# Fitting a helical minibinder to a DUF7793 protein

How do you grip a greasy helical surface that has polar and charged groups mixed into it and around its edges? That is the problem posed by this site on a DUF7793 domain-containing protein from Cytophaga hutchinsonii. A binder has to cover the nonpolar side chains without stranding their polar neighbours.

Target sequence: MSKKYESECIKFYIEEGILYGIYLAPVLTLEVAQEVVKQRLLFAAGVTYPVLADIRNIKSVTSQARAFFAKPESNTFISAGALIVNNIFLETIGNIFIYLNKPSIPSRLFRNEQDAVKWLKTFL

Starting binder, 63 residues: NDEDDDDEDEERKRSLKRLIRIYRRLLRKYPRDSKDYKFIKKQLNKLIKALRRKRDDDDDDDQ

Folding the sequences together gives this model.
Amino acid sequence: MSKKYESECIKFYIEEGILYGIYLAPVLTLEVAQEVVKQRLLFAAGVTYPVLADIRNIKSVTSQARAFFAKPESNTFISAGALIVNNIFLETIGNIFIYLNKPSIPSRLFRNEQDAVKWLKTFL
Amino acid sequence: NDEDDDDEDEERKRSLKRLIRIYRRLLRKYPRDSKDYKFIKKQLNKLIKALRRKRDDDDDDDQ
């Protein structure tokens, strides 16, 4: 299936049953976070997927965006979440986010896509 | 070319400093001997170490 979505903020596609969210915006604000979740829900169309969130392009994240993603409804239709990071800034934000918010779905950080995909496939 | 690299490094450092400040403030909400404090402190120390990289001394010696 070649279903795709792309905006200035994010790109979505599905490959091998995994929903990929490739963040394109350099600053993750509340408005960007709200738009990303809205568009993911429309894109998923009521189907639950393991999600790969590639946040490697993100240079900063506001506290309001972090609070928005902590809300349980932000994980609607997600069976597991993998965050792809490539630096200590993003890794630390993600580690603290997962530790403090204890997401309702299995959640993990990965430094490479191959490990994330292997892990996410266990939820198919 | 080289000018772009310098600007990006300074912006990286500013972002790290901002994040360090946020997490230092967060730490104040937890008892020093709690598991939460220790976890957040460990993450904060990684950021401080990363901020020290690209100074005159890349080695991270305990001070």
């Amino acid at each position: 299936m070649s279903k795709k979505y792309e905006s200035e903020c994010i790109k979505f596609y599905i490959e091998e049953g995994i929903l990929y969210g490739i963040y394109l915006a350099p600053v993750l604000t509340l408005e960007v976070a709200q738009e990303v979740v809205k568009q993911r829900l429309l894109f998923a169309a009521g189907v639950t997927y393991p999600v790969l969130a590639d946040i490697r392009n993100i240079k900063s994240v506001t506290s309001q965006a972090r609070a928005f993603f902590a809300k349980p409804e932000s994980n609607t239709f997600i069976s597991a979440g993998a965050l792809i990071v490539n630096n200590i800034f993003l890794e630390t934000i993600g580690n603290i986010f997962i530790y403090l918010n204890k997401p309702s779905i299995p959640s993990r950080l990965f430094r490479n896509e191959q490990d994330a995909v292997k892990w996410l496939k266990t939820f198919l | 070319n080289d000018e772009d690299d310098d600007d990006e490094d300074e912006e990286r450092k500013r972002s790290l400093k901002r994040l360090i400040r946020i997490y230092r403030r967060l730490l104040r909400k937890y008892p020093r001997d709690s598991k939460d404090y220790k976890f957040i402190k460990k993450q904060l120390n990684k950021l401080i170490k990363a901020l020290r990289r690209k100074r005159d001394d890349d080695d991270d010696d305990d001070q």

Every structure here, and every gain or loss in binding, comes from computation and has not been checked by experiment.

At the start, the binder's first helix sets Ser15, Leu16 and Leu19 against target Phe89, and Tyr23 against target Thr92 and Ile96. Its second helix runs along the target from Ile88 to Tyr99. Each design is one mutation of the parent, meaning the best binder so far, and mutation labels always use binder numbering.

## The first helix, near Phe89 and Arg66

With R12Y, predicted binding weakens sharply. Binder Arg12 has no stable contact with the target in this parent, and the tyrosine version yields no reliable model of the complex, so the contacts don't explain the drop.

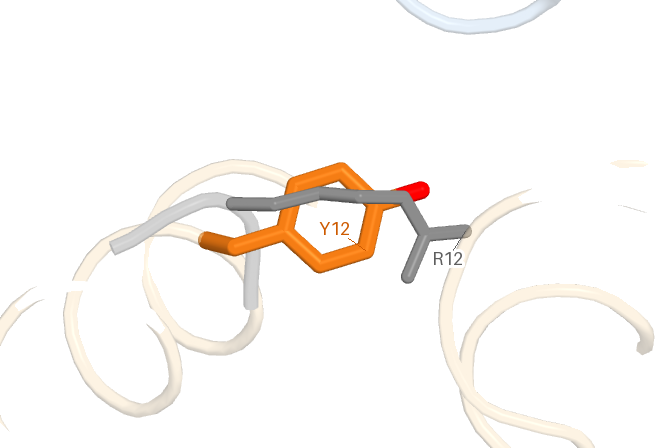
R12Y, with no target residue near enough to draw; close-ups show the old side chain in gray, the new one in orange and target residues in blue. Dashes in these pictures mark polar contacts in a single prediction; the description keeps to bonds found in a majority of the models.

Modelling places S15Y below the parent. Binder Ser15 lies against target Phe89, whereas with tyrosine the binder cannot be placed with any certainty. A rigid ring may be hard to accommodate here.

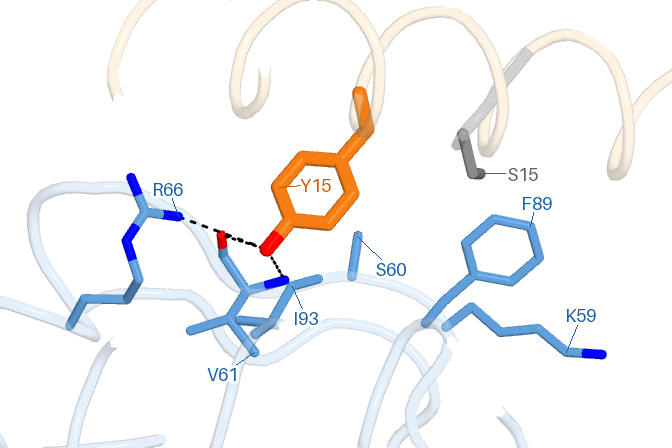
S15Y with nearby target residues, including Lys59, Ser60 and Phe89.

In the presence of L19T, predicted binding is diminished. Binder Leu19 touches target Phe89 and Ile93, both nonpolar. Threonine gives no dependable complex, plausibly because it is too short and polar to cover them.

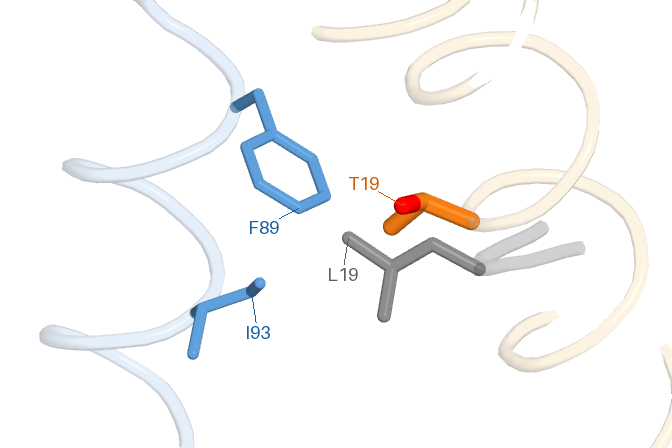
L19T beside target Phe89 and Ile93.

The I22E mutation is predicted to help. Binder Ile22 only grazes target Arg66, while glutamate forms a salt bridge with it. A charged partner probably suits this exposed edge better than a hydrocarbon does. I22E joins the parent.

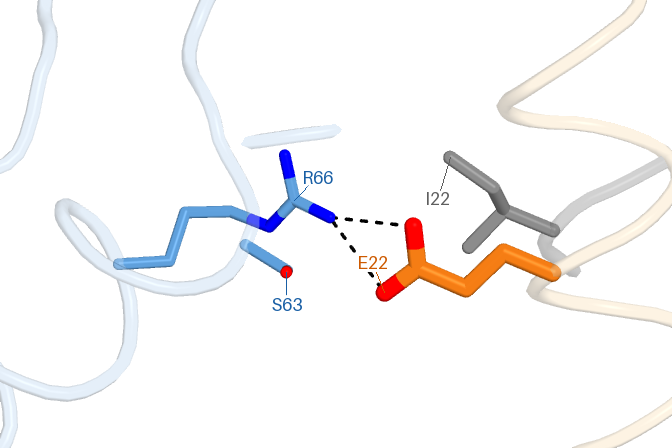
I22E beside target Ser63 and Arg66.

## The second helix, along Thr92 and Asn95

Let's talk about L47N. It hurts predicted binding. Binder Leu47 rests on target Thr92; asparagine keeps that contact, adds a hydrogen bond to it and reaches target Ile88. However, binder Leu26 loses target Leu100, and binder Phe39 loses target Ile96. The new bond apparently doesn't repay the lost nonpolar packing.

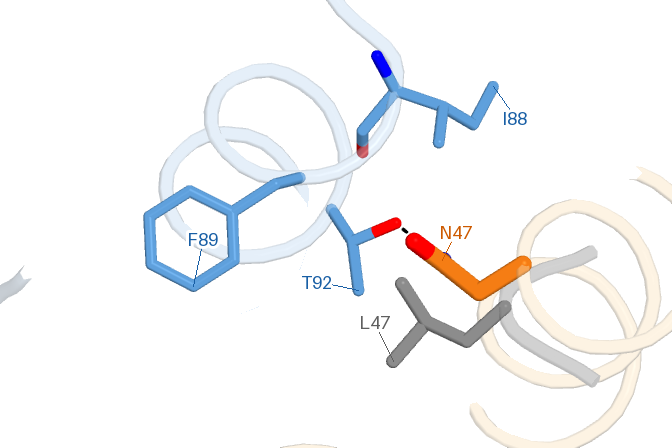
L47N among target Ile88, Phe89 and Thr92.

Swapping in Q43I is expected to leave a much weaker binder. Binder Gln43 hydrogen-bonds to target Asn95 and lies against both it and Ile96. Isoleucine cannot make that bond, which may be why no credible complex emerges.

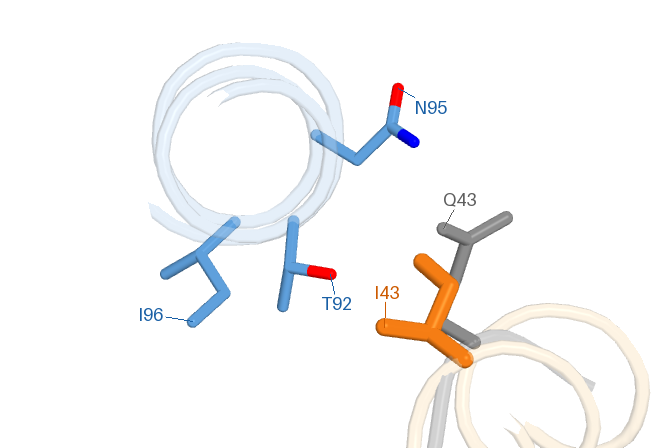
Q43I facing target Thr92, Asn95 and Ile96.

## The rim and the binder's N-terminal end

With E22Q, predicted binding holds steady. The salt bridge to target Arg66 becomes a hydrogen bond, and binder Ile40 picks up target Leu100. This suggests that a polar partner is enough for Arg66, charged or not. The parent keeps Glu22.

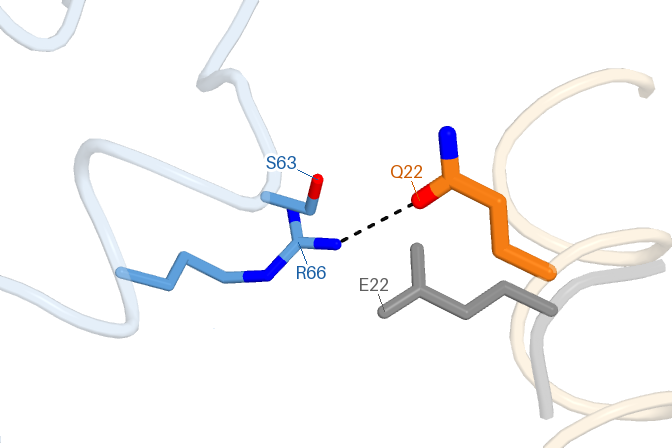
E22Q beside target Ser63 and Arg66.

L26V comes out below the parent in the calculations. Leucine and valine both touch target Leu100, but with valine, binder Phe39 loses target Ile96. The shorter, branched side chain may alter how this end of the binder sits.

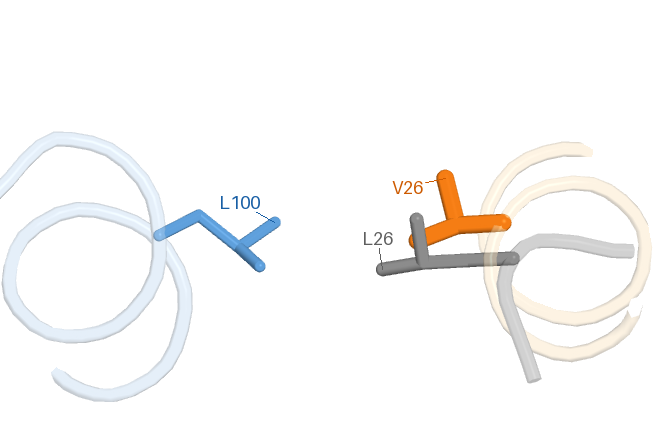
L26V next to target Leu100.

In the presence of D6E, modelled binding appears unaffected. Neither acid makes a lasting contact with the target, so an extra methylene has little to act on. Asp6 stays.

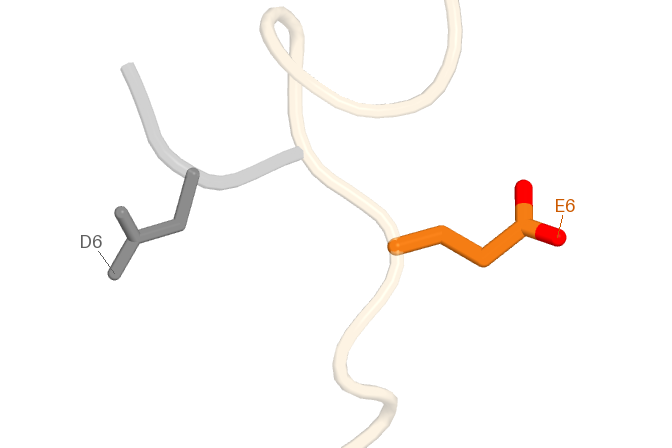
D6E, with the old binder overlaid on the new model and no target residue near enough to draw.

## The flanks at Tyr99 and Lys59

The K35F mutation seems to hurt predicted binding. Binder Lys35 just brushes target Tyr99, and phenylalanine settles against it. Meanwhile binder Ser15 loses target Phe89, and binder Phe39 loses target Ile96. An aromatic contact at the edge seems a poor trade for packing nearer the middle.

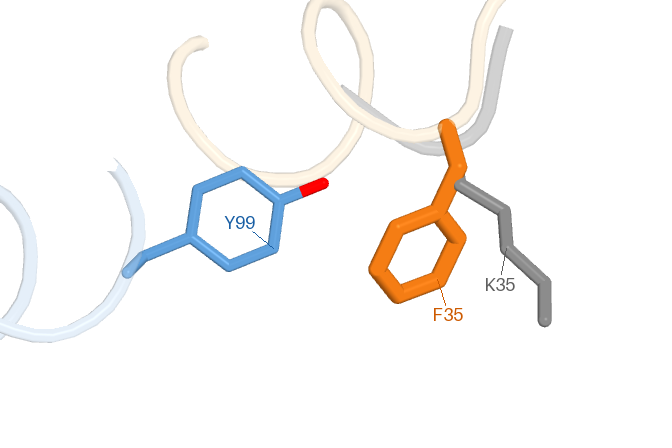
K35F next to target Tyr99.

Take E11A next. It leaves predicted binding about the same. Binder Glu11 skims target Val27 and Ser60, and alanine has no persistent contact. Elsewhere, binder Glu8 gains a salt bridge to target Lys59 while binder Leu16 loses target Phe89, changes that may offset each other. The parent keeps Glu11.

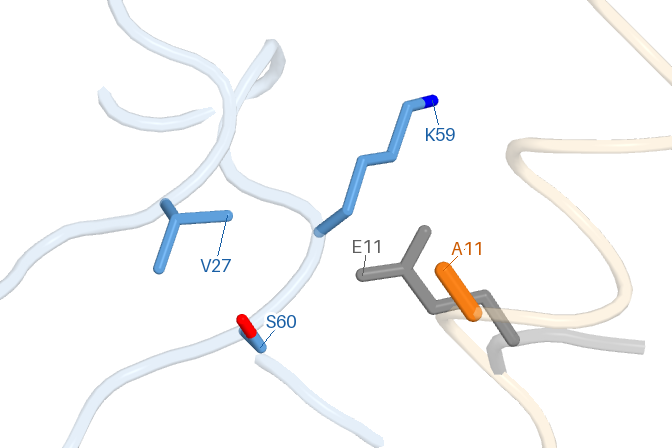
E11A near target Val27, Lys59 and Ser60.

Swapping in F39W gives a far weaker binder by prediction. Binder Phe39 nestles against target Asn95, Ile96 and Tyr99, while tryptophan produces no trustworthy bound structure. The larger ring system probably overfills the space.

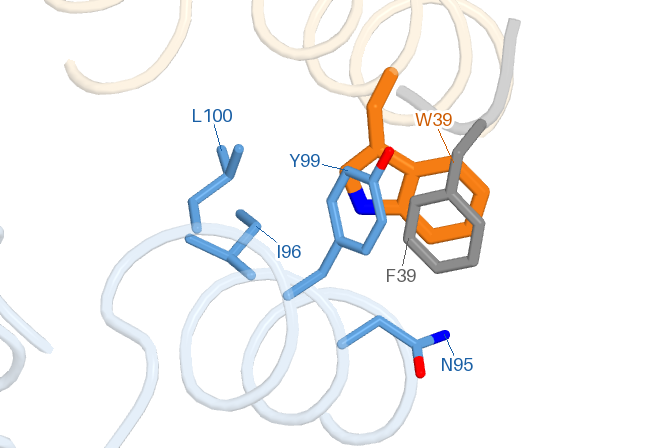
F39W facing target Asn95, Ile96, Tyr99 and Leu100.

## Around Ile88 and Phe89

With A50E, predicted binding improves. Alanine and glutamate both make only glancing contact with target Ile88, so the local contacts don't explain it. Binder Lys46 loses Ile88, and binder Glu8 gains a salt bridge to target Lys59, but that bridge also appears with E11A for no net benefit. A50E is carried forward alongside I22E.

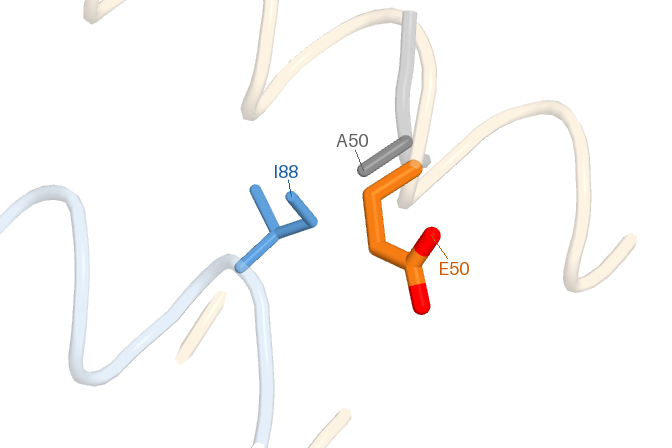
A50E next to target Ile88.

Modelling puts L16M level with the parent. Methionine touches target Phe89 just as leucine does. Binder Ser15 gains target Ser60, and binder Leu47 shifts from target Thr92 to Phe89. Either flexible nonpolar side chain seems adequate, and Leu16 stays.

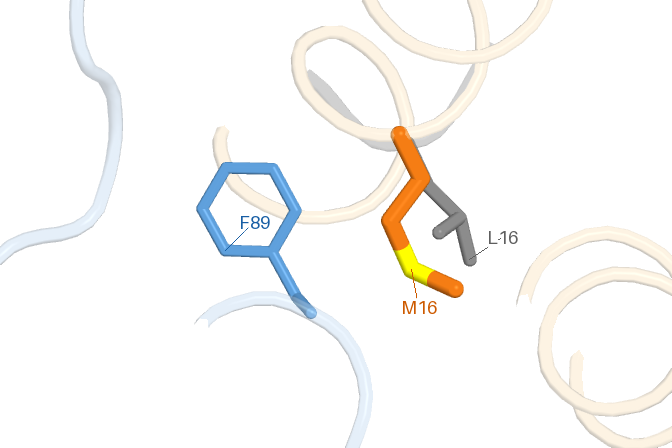
L16M against target Phe89.

In the presence of R12Y, now on a parent carrying I22E and A50E, predicted binding is enhanced. Here binder Arg12 lies against target Lys59, putting like charges together. Tyrosine instead rests on target Asn87 and Phe89. Binder Ile40 gains target Ile96, though binder Glu8 loses its hold on Lys59.

This same mutation does badly on the starting binder, so its value depends on the background. Perhaps the other mutations seat the binder so that tyrosine can reach Phe89, though their separate roles are untested. R12Y joins the parent.

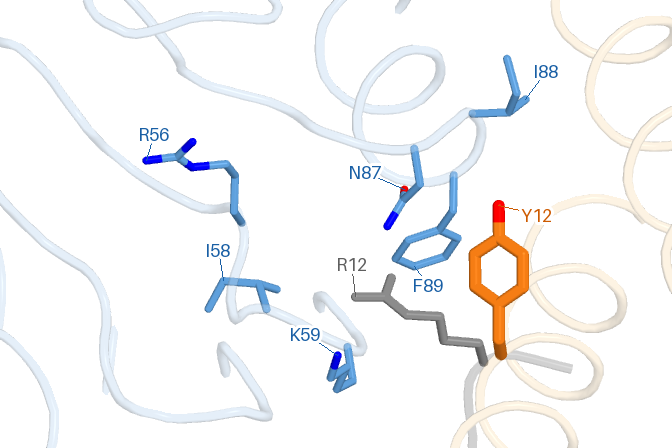
R12Y with nearby target residues, including Lys59, Asn87 and Phe89.

The S15R mutation seems to do nothing to predicted binding. Arginine keeps serine's hydrogen bond to the backbone of target Lys59 and its contact with Phe89. It adds packing against Lys59 but brings like charges close, and binder Tyr12 loses target Asn87. Flexibility may let arginine fit where tyrosine struggles, although the parents differ. Ser15 stays.

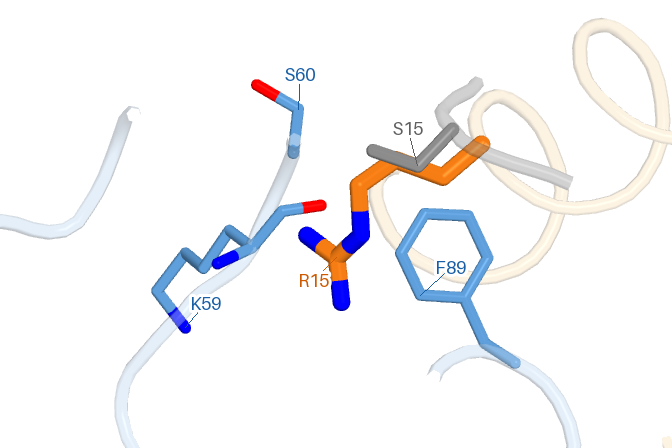
S15R among target Lys59, Ser60 and Phe89.

## Over Ile96

Now consider I40A. It badly hurts predicted binding. Binder Ile40 touches target Ile96, which alanine no longer reaches. Binder Gln43 also loses Ile96, and binder Asp36 loses both its hydrogen bond and its packing with target Tyr99. Removing this bulk appears to loosen a whole stretch of the second helix from the target.

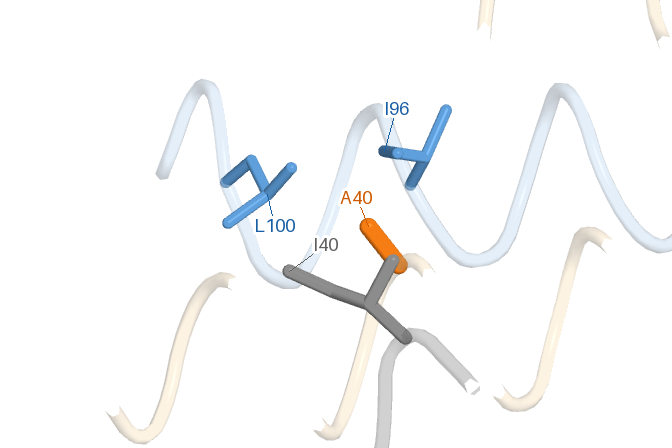
I40A near target Ile96 and Leu100.

Swapping in I40V should leave a binder predicted to be about as good. Valine keeps the contact with target Ile96. Binder Tyr23 gains a hydrogen bond to the backbone of target Thr92, and binder Lys46 touches Thr92 and forms a salt bridge with target Glu91, all without net benefit. Valine seems to supply the bulk that alanine lacks. Ile40 stays.

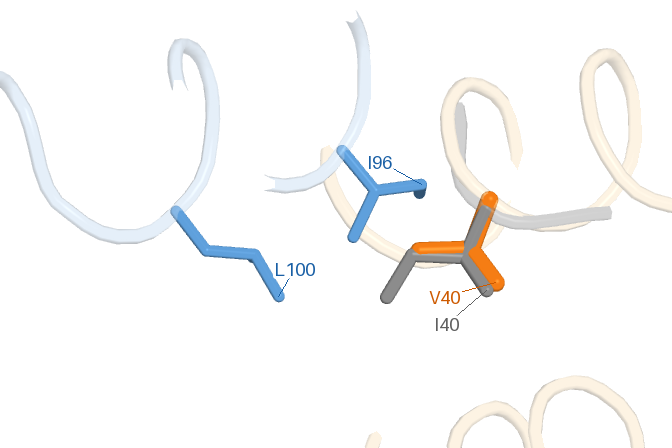
I40V near target Ile96 and Leu100.

## What this target wants

The best design carries R12Y, I22E and A50E. It is predicted to bind far better than the start, with a confidently modelled interface.

Final binder: NDEDDDDEDEEYKRSLKRLIREYRRLLRKYPRDSKDYKFIKKQLNKLIKELRRKRDDDDDDDQ

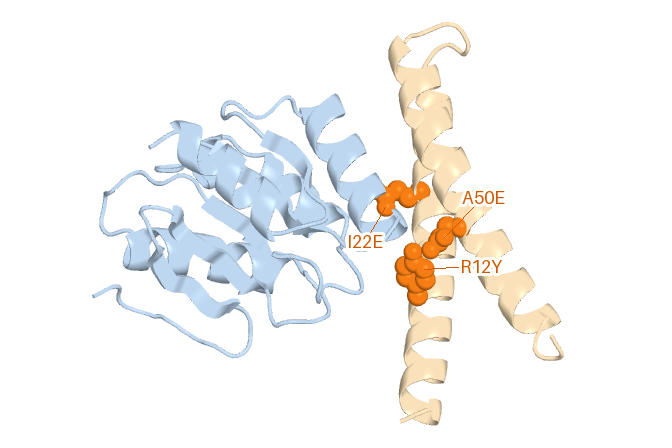
The final complex, with the target in pale blue, the binder in pale orange and the side chains that differ from the start as orange spheres.

The predictions favor nonpolar cover over target Phe89, Ile93 and Ile96, with side chains of the right size. On the binder, that means leucine or methionine at 16, leucine at 19, phenylalanine at 39, and isoleucine or valine at 40. Leucine is also preferred at 26 and 47, near target Leu100 and Thr92. Binder Tyr23 lies across target Thr92 and Ile96 but is never varied.

Polar target groups appear to want polar partners: glutamine at binder position 43 for Asn95, glutamate or glutamine at 22 for Arg66, and serine or arginine at 15 for the Lys59 backbone. Binder Asp36, also never varied, bonds to target Tyr99. Glutamate at 50 is favored for unclear reasons, and tyrosine at 12 is favored only on the background with Glu22 and Glu50.

The models argue against bigger rings at binder positions 15 and 39, shrinking 19 or 26, alanine at 40, and trading the amide at 43 for a hydrocarbon. Be wary, too, of a new contact that costs existing packing: L47N, L26V and K35F all pull binder Phe39 off target Ile96, and all are predicted to bind more weakly.